Substitutions in a nanobody directed at ribosomal protein bL25

The surface covered by the binder was a patch of loops and neighbouring strands on bL25, a protein of the large subunit of the bacterial ribosome. It presented a mixture of nonpolar side chains, acidic groups and backbone available for hydrogen bonding. The binder was a nanobody of 117 residues.

Target sequence: MTERVLTAWVRSCQEIGTRPSRRLRRQGFIPAVVYGKSVPNGNLPIKLDASEVRKVLGPTIPELKIPVRLRVHMGDDVLEFDTVLQEVQWDPMRLDYRHLDFFVPAIAEEKAQPEELAPAA

Starting binder sequence: QVQLVESGGGLVQAGGSLRLSCAASGIIFDLHRMAWYRQDPGKQRALVARILFNGNARYDDSVKGRFTISRDNAKNTVHLQMNSLKPEDTAVYYCNAYDYIMLADYWGQGTQVTVSS

Backbone model:
């Protein structure tokens, strides 16, 4: 499967909540969240361009757990997260994505026993 | 209540070193870009260095190679290691925290750095 890359922007406090989320969707954005241990504060509220989401994830609900790389704009700064698509909320009236959850998994090597020639206690 | 408390300033000879520290409380530290600014009397504050939550740092050209910004997210601190100091580095240095969600800046009270020739 080819790599999936999506661009996102951090939502400010004025863009969080029910009314702001409806406004974002009318403006062609999909509210979302990226979360995980390596994400600031454990979670980061974001928004994505609806046309790009449809192009990258498809015009219908995709399989979950698919890998997606997020390029998240935070003002002038850009941070990248390697995520999996954890949840999709779908709007059946608009036939479009309503909300997306992206999970950043922990690095798998963590369980490897330290091969260490560790000193005694 | 947000507090940023700077320390480590003082008088030092040219060519010397100082390490500034800033302890933050009352903020969600991981959500903030941390930075050091400096201000000469009668001038605007100027960015010296900034550091993102993941350790990515940027520096003003005048301090590259001499200053190092770092942060300790576990202790809610940010530091500025200043080496090879010059008299033109004399200024009040301010710790700054910027919240990307709240769109808010917080500032410390400043610490004086004086470099004598």
């Amino acid at each position: 499967m080819t790599e999936r890359v999506l661009t996102a922007w951090v939502r400010s406090c004025q863009e969080i909540g029910t009314r702001p989320s409806r406004r974002l969707r009318r403006q062609g954005f999909i509210p979302a969240v990226v979360y995980g241990k390596s994400v600031p504060n454990g979670n980061l509220p974001i928004k994505l361009d609806a046309s790009e989401v449809r192009k990258v994830l498809g015009p219908t609900i995709p399989e979950l757990k698919i890998p997606v790389r997020l390029r998240v704009h935070m003002g002038d700064d850009v941070l990248e997260f390697d995520t999996v698509l954890q949840e999709v909320q779908w709007d059946p009236m608009r036939l479009d994505y309503r909300h997306l959850d992206f999970f950043v998994p922990a690095i798998a090597e963590e369980k490897a026993q330290p091969e260490e020639l560790a000193p005694a206690a | 209540q947000v507090q940023l408390v700077e320390s480590g300033g003082g008088l030092v000879q040219a060519g010397g070193s100082l390490r500034l520290s800033c302890a933050a409380s009352g903020i969600i530290f991981d959500l903030h870009r941390m930075a050091w600014y400096r201000q000469d009397p009668g001038k605007q504050r100027a960015l010296v260095a900034r550091i993102l939550f993941n350790g990515n740092a940027r520096y003003d050209d005048s301090v590259k190679g001499r200053f190092t910004i770092s942060r300790d997210n576990a202790k809610n601190t940010v530091h500025l290691q200043m080496n090879s100091l010059k008299p033109e580095d004399t200024a009040v240095y301010y710790c700054n925290a910027y919240d990307y969600i709240m769109l808010a800046d917080y500032w410390g009270q400043g610490t004086q750095v004086t470099v004598s020739s």

Residues are numbered sequentially along each chain, without an antibody numbering scheme. All structures and binding changes came from a model's predictions, and none was measured.

At the start, the binder's first recognition loop, CDR1, lay against target P40 and N41. CDR2 reached target P40 and D77, while CDR3 met target S12, C13, P45, M74 and D77. Each design was made from the best one so far, called the template, and compared with it. Every substitution was in the binder.

Design 1. D30→N replaced a CDR1 aspartate that rested against target P40. Carrying this substitution, the binder was predicted to bind worse than the template. The asparagine only grazed target P40 and N41. Since the two side chains are almost the same size, the loss probably arose from exchanging a charged carboxylate for a neutral amide. The starting design remained the template.

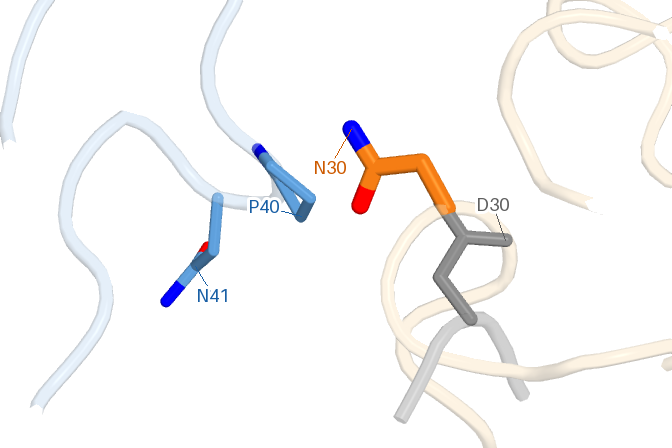
D30→N beside target P40 and N41, with the old side chain in gray, the new one in orange and target residues in blue. Only one of the repeated predictions is pictured each time, with dashes for its possible hydrogen bonds; the text goes by what most predictions agree on, which may be fewer bonds.

Design 2. L52→M changed a CDR2 leucine that lay against target D77. The variant showed better predicted binding and became the template. The binder shifted its pose, the methionine touched target L79 as well as D77, and binder D30 gained a hydrogen bond to the backbone of target N41. The flexible, nonpolar side chain may have allowed a better seating of the whole binder.

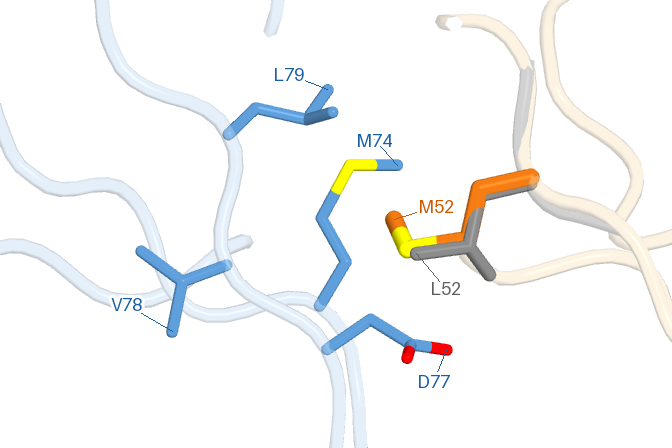
L52→M with target M74, D77, V78 and L79, the old binder laid onto the new pose.

Design 3. N56→Q lengthened a CDR2 residue that had no steady contact with the target. In the model, this seemed not to matter for binding, and the template was retained. The glutamine brushed target V78 and E116. Binder R33 and R50 gained salt bridges to target D76, while binder D30 lost its hydrogen bond to target N41, changes that may have offset each other.

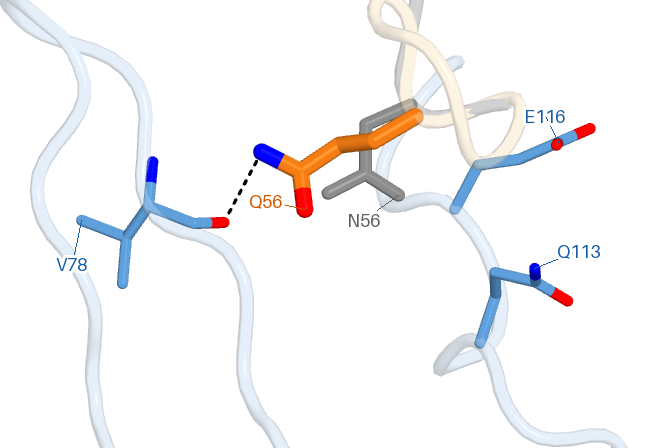
N56→Q with target V78, Q113 and E116.

Design 4. L103→F put an aromatic ring in place of a CDR3 leucine that packed against target S12. The predicted effect on binding, judged against the template, was a large reduction, and the substitution was dropped. The model could not place this binder with confidence. A rigid, bulky ring might have fitted poorly beside the small serine, but no reliable contacts were available to support that idea.

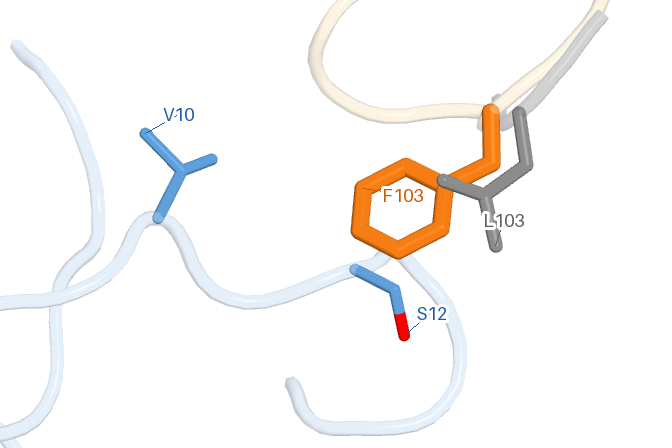
L103→F with target V10 and S12.

Design 5. N56→D/L103→Q altered both the asparagine without a steady contact and the leucine on target S12. The pair amounted to a predicted upgrade to binding and was carried forward. In a shifted pose, Q103 stayed on target S12 and hydrogen-bonded to the backbone of target V10, while D56 just reached target L79. Binder F53 gained contacts with target M74 and L79, and binder Y98 with target G75. Binder I28 left target N41, and binder N54 left target L79. An amide plausibly suited the polar backbone near position 103, but neither substitution was tested alone, so neither could be given the credit.

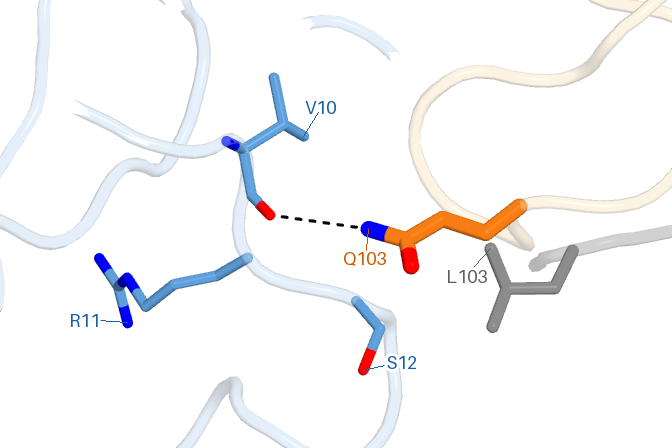
L103→Q with target V10, R11 and S12.

Design 6. D30→G removed the side chain of the residue that now hydrogen-bonded to the backbone of target N41. According to the model, this likely diminished binding greatly, and the template stood. Glycine hardly touched target P40 and N41. More distant contacts also disappeared: binder F53 with target M74, binder Y98 with target G75, and the bond from binder Q103 to target V10. The aspartate may therefore have helped to position more than its own loop.

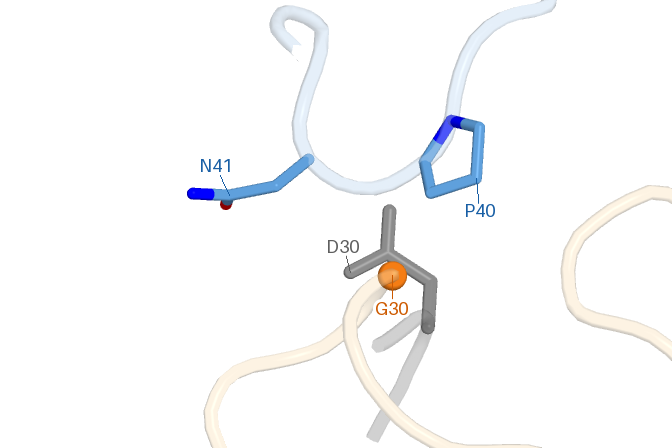
D30→G with target P40 and N41.

Design 7. F53→E replaced a CDR2 phenylalanine nestled among target P40, M74, L79 and F81. With glutamate there, the binder was predicted to bind far worse than the template, which was kept. No dependable pose emerged. All four neighbours of the ring were nonpolar, so a carboxylate would probably have had to shed water without finding a polar partner in return.

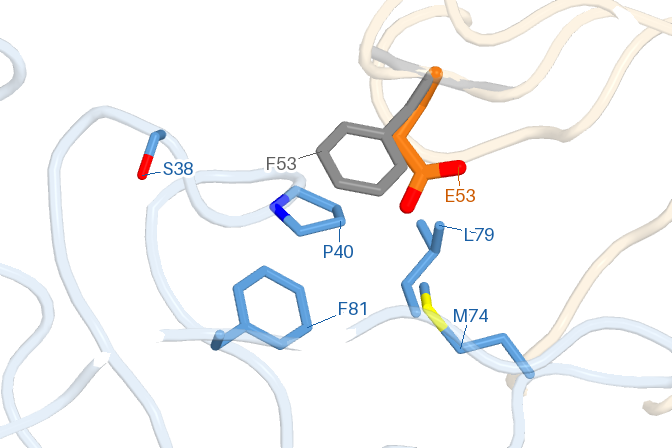
F53→E with target S38, P40, M74, L79 and F81, the variant laid onto the earlier design's pose.

Design 8. M52→I exchanged the methionine lying on target D77 and L79 for a shorter, branched residue. The variant showed better computed binding and became the template. Isoleucine kept both contacts. Binder I28 returned to target N41, binder N54 returned to target L79, and binder F53 reached target V39. In exchange, binder F53, Y98 and Q103 lost their respective links to target M74, G75 and V10. The stiffer side chain may have held CDR2 in a more favorable position, although the contacts alone did not explain the gain.

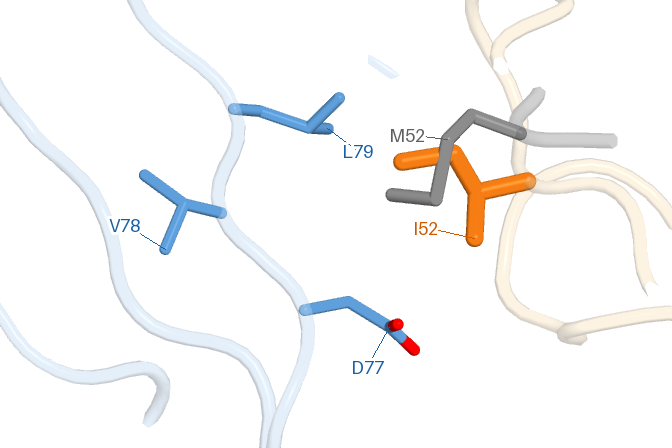
M52→I with target D77, V78 and L79.

Design 9. Y100→F removed the hydroxyl from a CDR3 tyrosine that packed against target M74 and D77 and hydrogen-bonded to the latter. This appeared to hurt predicted binding severely, and it was not adopted. The phenylalanine still touched target M74 but lost all contact with D77. Because the residues differ only by the hydroxyl, its bond to the target carboxylate was the likely source of the difference.

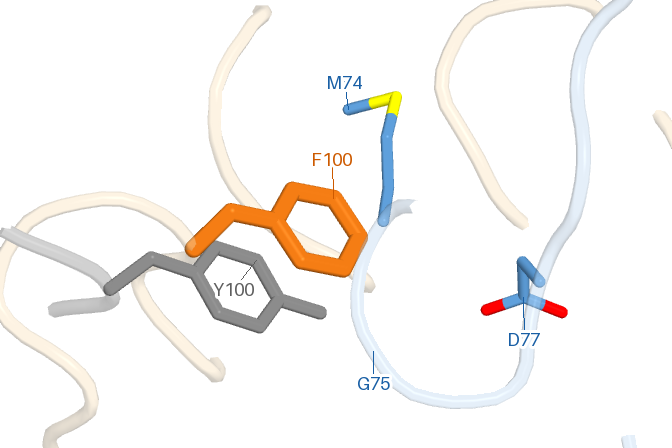
Y100→F with target M74, G75 and D77.

Design 10. D30→N was tried again, now in a template whose aspartate packed against target P40 and N41 and bonded to the N41 backbone. The computed effect was a large reduction in binding, so the aspartate stayed. Asparagine made only glancing contact with both residues, and the hydrogen bond was gone. The penalty exceeded that in design 1, perhaps because there was now a bond to lose and an amide is a weaker acceptor than a carboxylate.

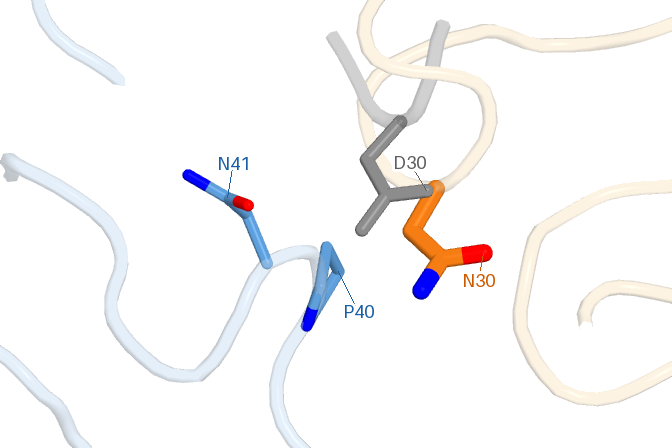
D30→N with target P40 and N41.

Design 11. R33→H/R58→H replaced two arginines. R33 in CDR1 had formed a salt bridge with target D77, whereas R58 in CDR2 had merely skimmed target D76. The pair was a major downgrade to predicted binding and was set aside. The binder's placement was too uncertain to yield contacts. Histidine is shorter than arginine and mostly uncharged at neutral pH, so weaker attraction to the acidic patch was a plausible cause, though the two positions could not be separated.

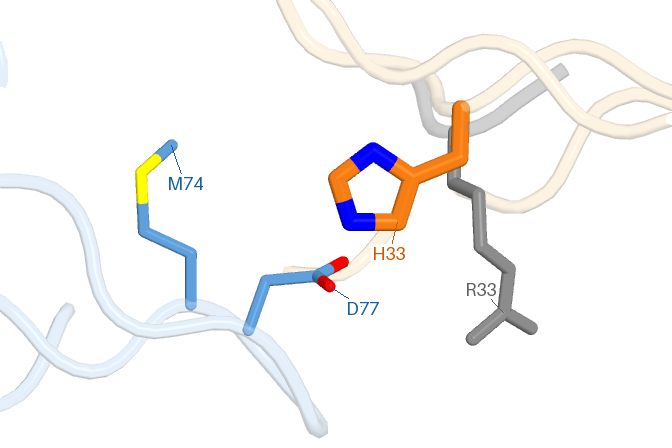
R33→H with target M74 and D77.

Design 12. D30→G was repeated in the current template, removing the side chain that lay on target P40 and N41 and held the N41 backbone. The model indicated that this likely weakened binding a great deal, and the template was unchanged. The pose moved, leaving glycine with only a faint contact to target P40. As in design 6, the missing hydrogen bond and a more flexible loop could both have contributed.

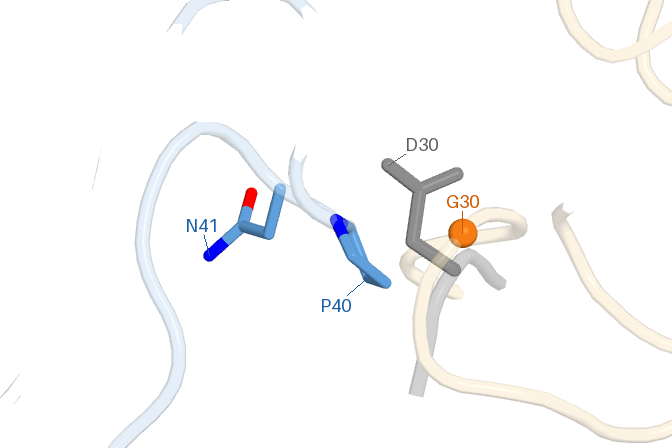
D30→G with target P40 and N41.

Design 13. R58→T/Y100→D changed the arginine at the edge of target D76 and the tyrosine that touched target M74 and bonded to D77. Carrying both, the binder was expected to bind far worse than the template, and neither was kept. The model settled on no convincing pose. Aspartate at position 100 would have removed the ring and brought a negative charge toward target D77. That fitted the sensitivity seen in design 9, but the threonine's share remained unknown.

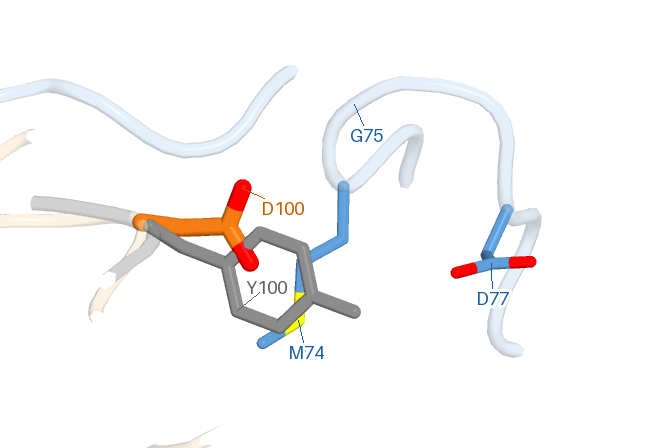
Y100→D with target M74, G75 and D77.

Design 14. I52→L restored the original leucine in place of the isoleucine on target D77 and L79. The variant showed poorer predicted binding, so isoleucine was retained. Leucine touched the same two residues, but the pose shifted. Binder F53, Y98 and Q103 regained their links to target M74, G75 and V10. Binder I28 left target N41, binder D30 stopped packing against target P40, and binder R33 lost its salt bridge to target D77. Reaching L79 was thus not enough, and the position of the side chain's branch probably influenced how the binder sat.

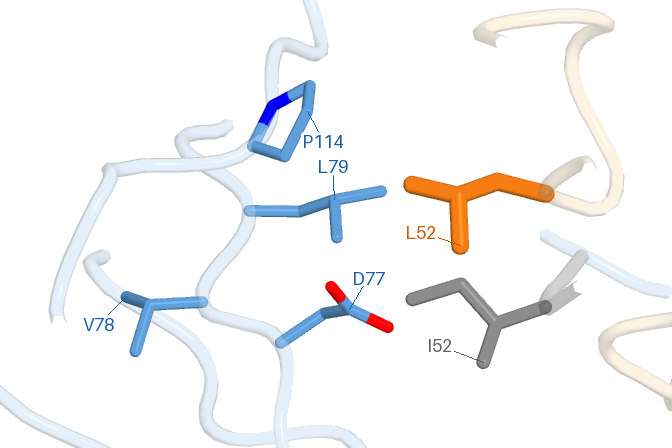
I52→L with target D77, V78, L79 and P114.

Design 15. Y100→F/I101→L altered adjacent CDR3 residues. The tyrosine had touched target M74 and bonded to D77, while the isoleucine had packed against target C13 and P45 and shared a backbone-to-backbone hydrogen bond with C13. The pair seemed to harm modelled binding greatly and was discarded. F100 kept only target M74. L101 preserved the backbone bond and the P45 contact but no longer packed against C13. Also lost were the bond from binder D30 to target N41, the bridge from binder R33 to target D77, and the contact of binder F53 with target V39. Design 9 suggested that the missing hydroxyl alone could account for a large loss.

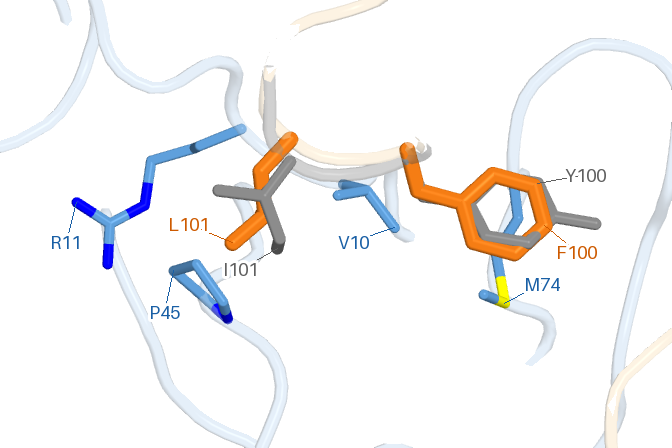
Y100→F/I101→L with target V10, R11, P45 and M74, the old binder laid onto the new pose.

Design 16. D30→V put a nonpolar residue in place of the aspartate that touched target P40 and bonded to N41. Judged against the template, the predicted effect was a reduction in binding, and valine was not adopted. It packed against target N41 without a hydrogen bond. Binder Y98 regained target G75 and binder Q103 its bond to target V10, but binder I28 lost target N41, and both R33 and I52 lost target D77. The penalty was milder than with asparagine or glycine in this template, possibly because valine preserved some close packing.

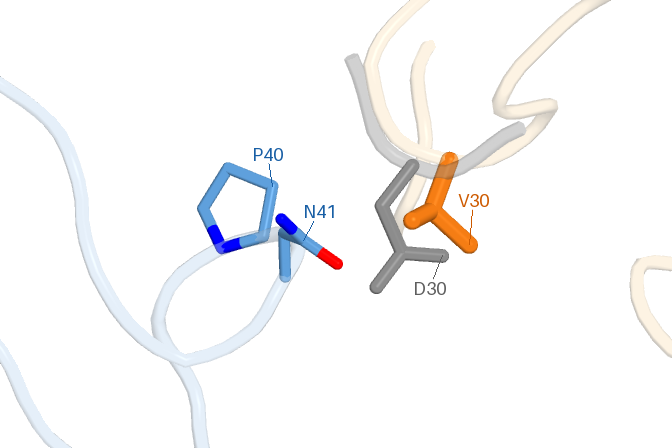
D30→V with target P40 and N41.

Design 17. Y100→P replaced the tyrosine spanning target M74 and D77 with a residue that constrains the backbone. This was a steep downgrade to computed binding, and the template held. In an altered pose, proline touched only target M74. Binder I101 gained target S12, but binder L31, R33 and F53 lost target N41, D77 and V39, respectively. Like phenylalanine, proline offered no hydrogen bond to D77, and it may also have distorted CDR3.

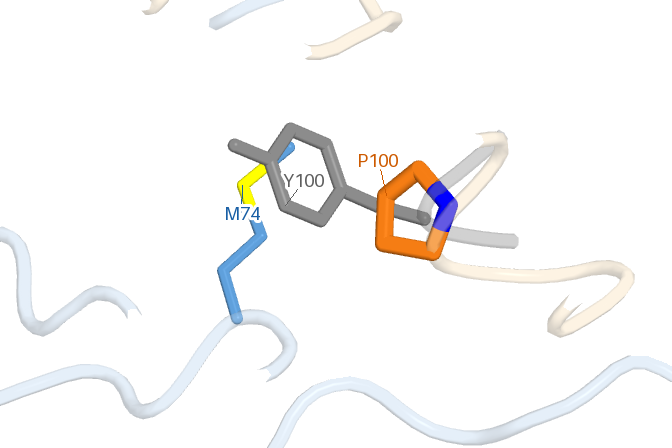
Y100→P with target M74, the old binder laid onto the new pose.

Design 18. I101→L, on its own, changed the isoleucine that packed against target C13 and P45 and bonded to the C13 backbone. By the model's account, it likely diminished binding, so isoleucine stayed. As in design 15, leucine kept the backbone bond and the P45 contact but lost the packing against C13. Branching close to the backbone apparently let isoleucine fill this space better than its isomer.

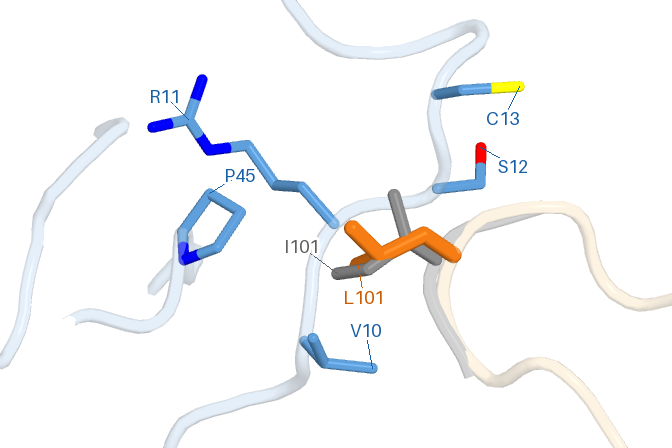
I101→L with target V10, R11, S12, C13 and P45, the old binder laid onto the new pose.

Design 19. R50→K/Y100→W changed two partners of target D77: a CDR2 arginine that formed a salt bridge with it, and the tyrosine that bonded to it while touching target M74. With this pair, the binder was predicted to bind worse than the template, which was kept. Lysine bridged to both target D76 and D77, tryptophan touched only target M74, and binder R33 lost its bridge to D77. The missing bond from position 100 again offered a likely reason. The loss was smaller than with Y100→F, but whether the lysine or the larger ring softened it could not be determined.

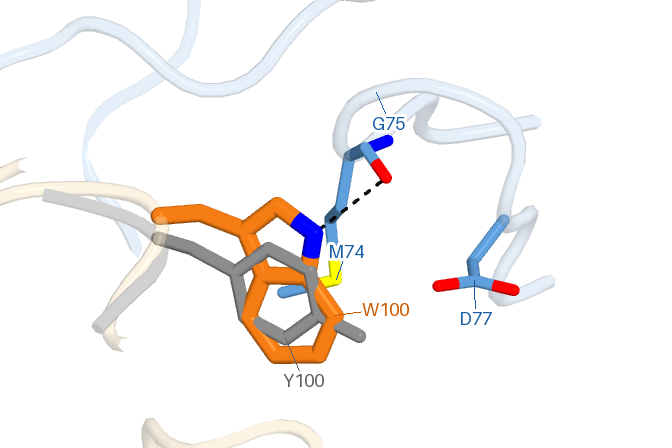
Y100→W with target M74, G75 and D77.

The best binder overall was design 8, which differed from the start by L52→I/N56→D/L103→Q. It was predicted to bind far better than the starting design, and its interface was modelled with confidence.

Final binder sequence: QVQLVESGGGLVQAGGSLRLSCAASGIIFDLHRMAWYRQDPGKQRALVARIIFNGDARYDDSVKGRFTISRDNAKNTVHLQMNSLKPEDTAVYYCNAYDYIMQADYWGQGTQVTVSS

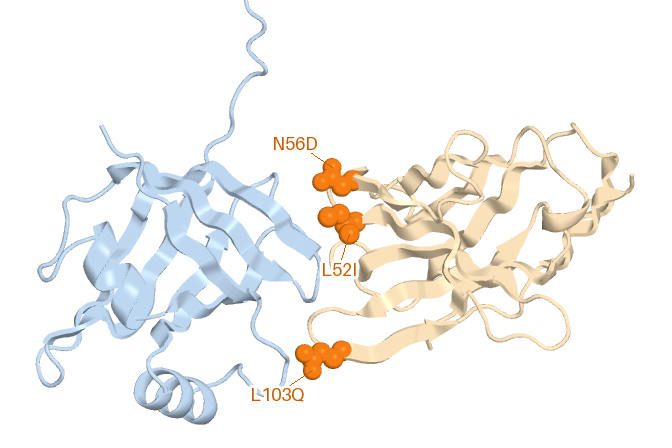
The whole final complex, with the target in pale blue, the binder in pale orange and the side chains that differ from the start as orange spheres.

The predictions favored a binder that surrounded target D77 with complementary groups: the positive charges of binder R33 and R50, and the hydroxyl of binder Y100, whose ring also covered target M74. Tyrosine at position 100 had direct support, whereas the arginines were changed only alongside other residues. At the target's P40–N41 loop, the model preferred aspartate at binder position 30, bonded to the backbone and flanked by the nonpolar I28 and L31.

Nonpolar side chains were favored around target V39, P40 and L79, with phenylalanine at binder position 53 and isoleucine, ahead of methionine or leucine, at 52. Binder N54 added a contact with L79. At target C13, the preferred arrangement was isoleucine at binder position 101, combining a backbone hydrogen bond with close packing, and binder M102 alongside. Glutamine at binder position 103, against target S12, and aspartate at the peripheral position 56 were supported only as a pair.

The predictions argued against removing the hydroxyl at binder position 100, replacing the carboxylate at 30, putting a negative charge at 53 or an aromatic ring at 103, and exchanging both R33 and R58 for histidine. Even substitutions that looked conservative, such as tyrosine to phenylalanine, aspartate to asparagine and isoleucine to leucine, lowered predicted binding on this surface.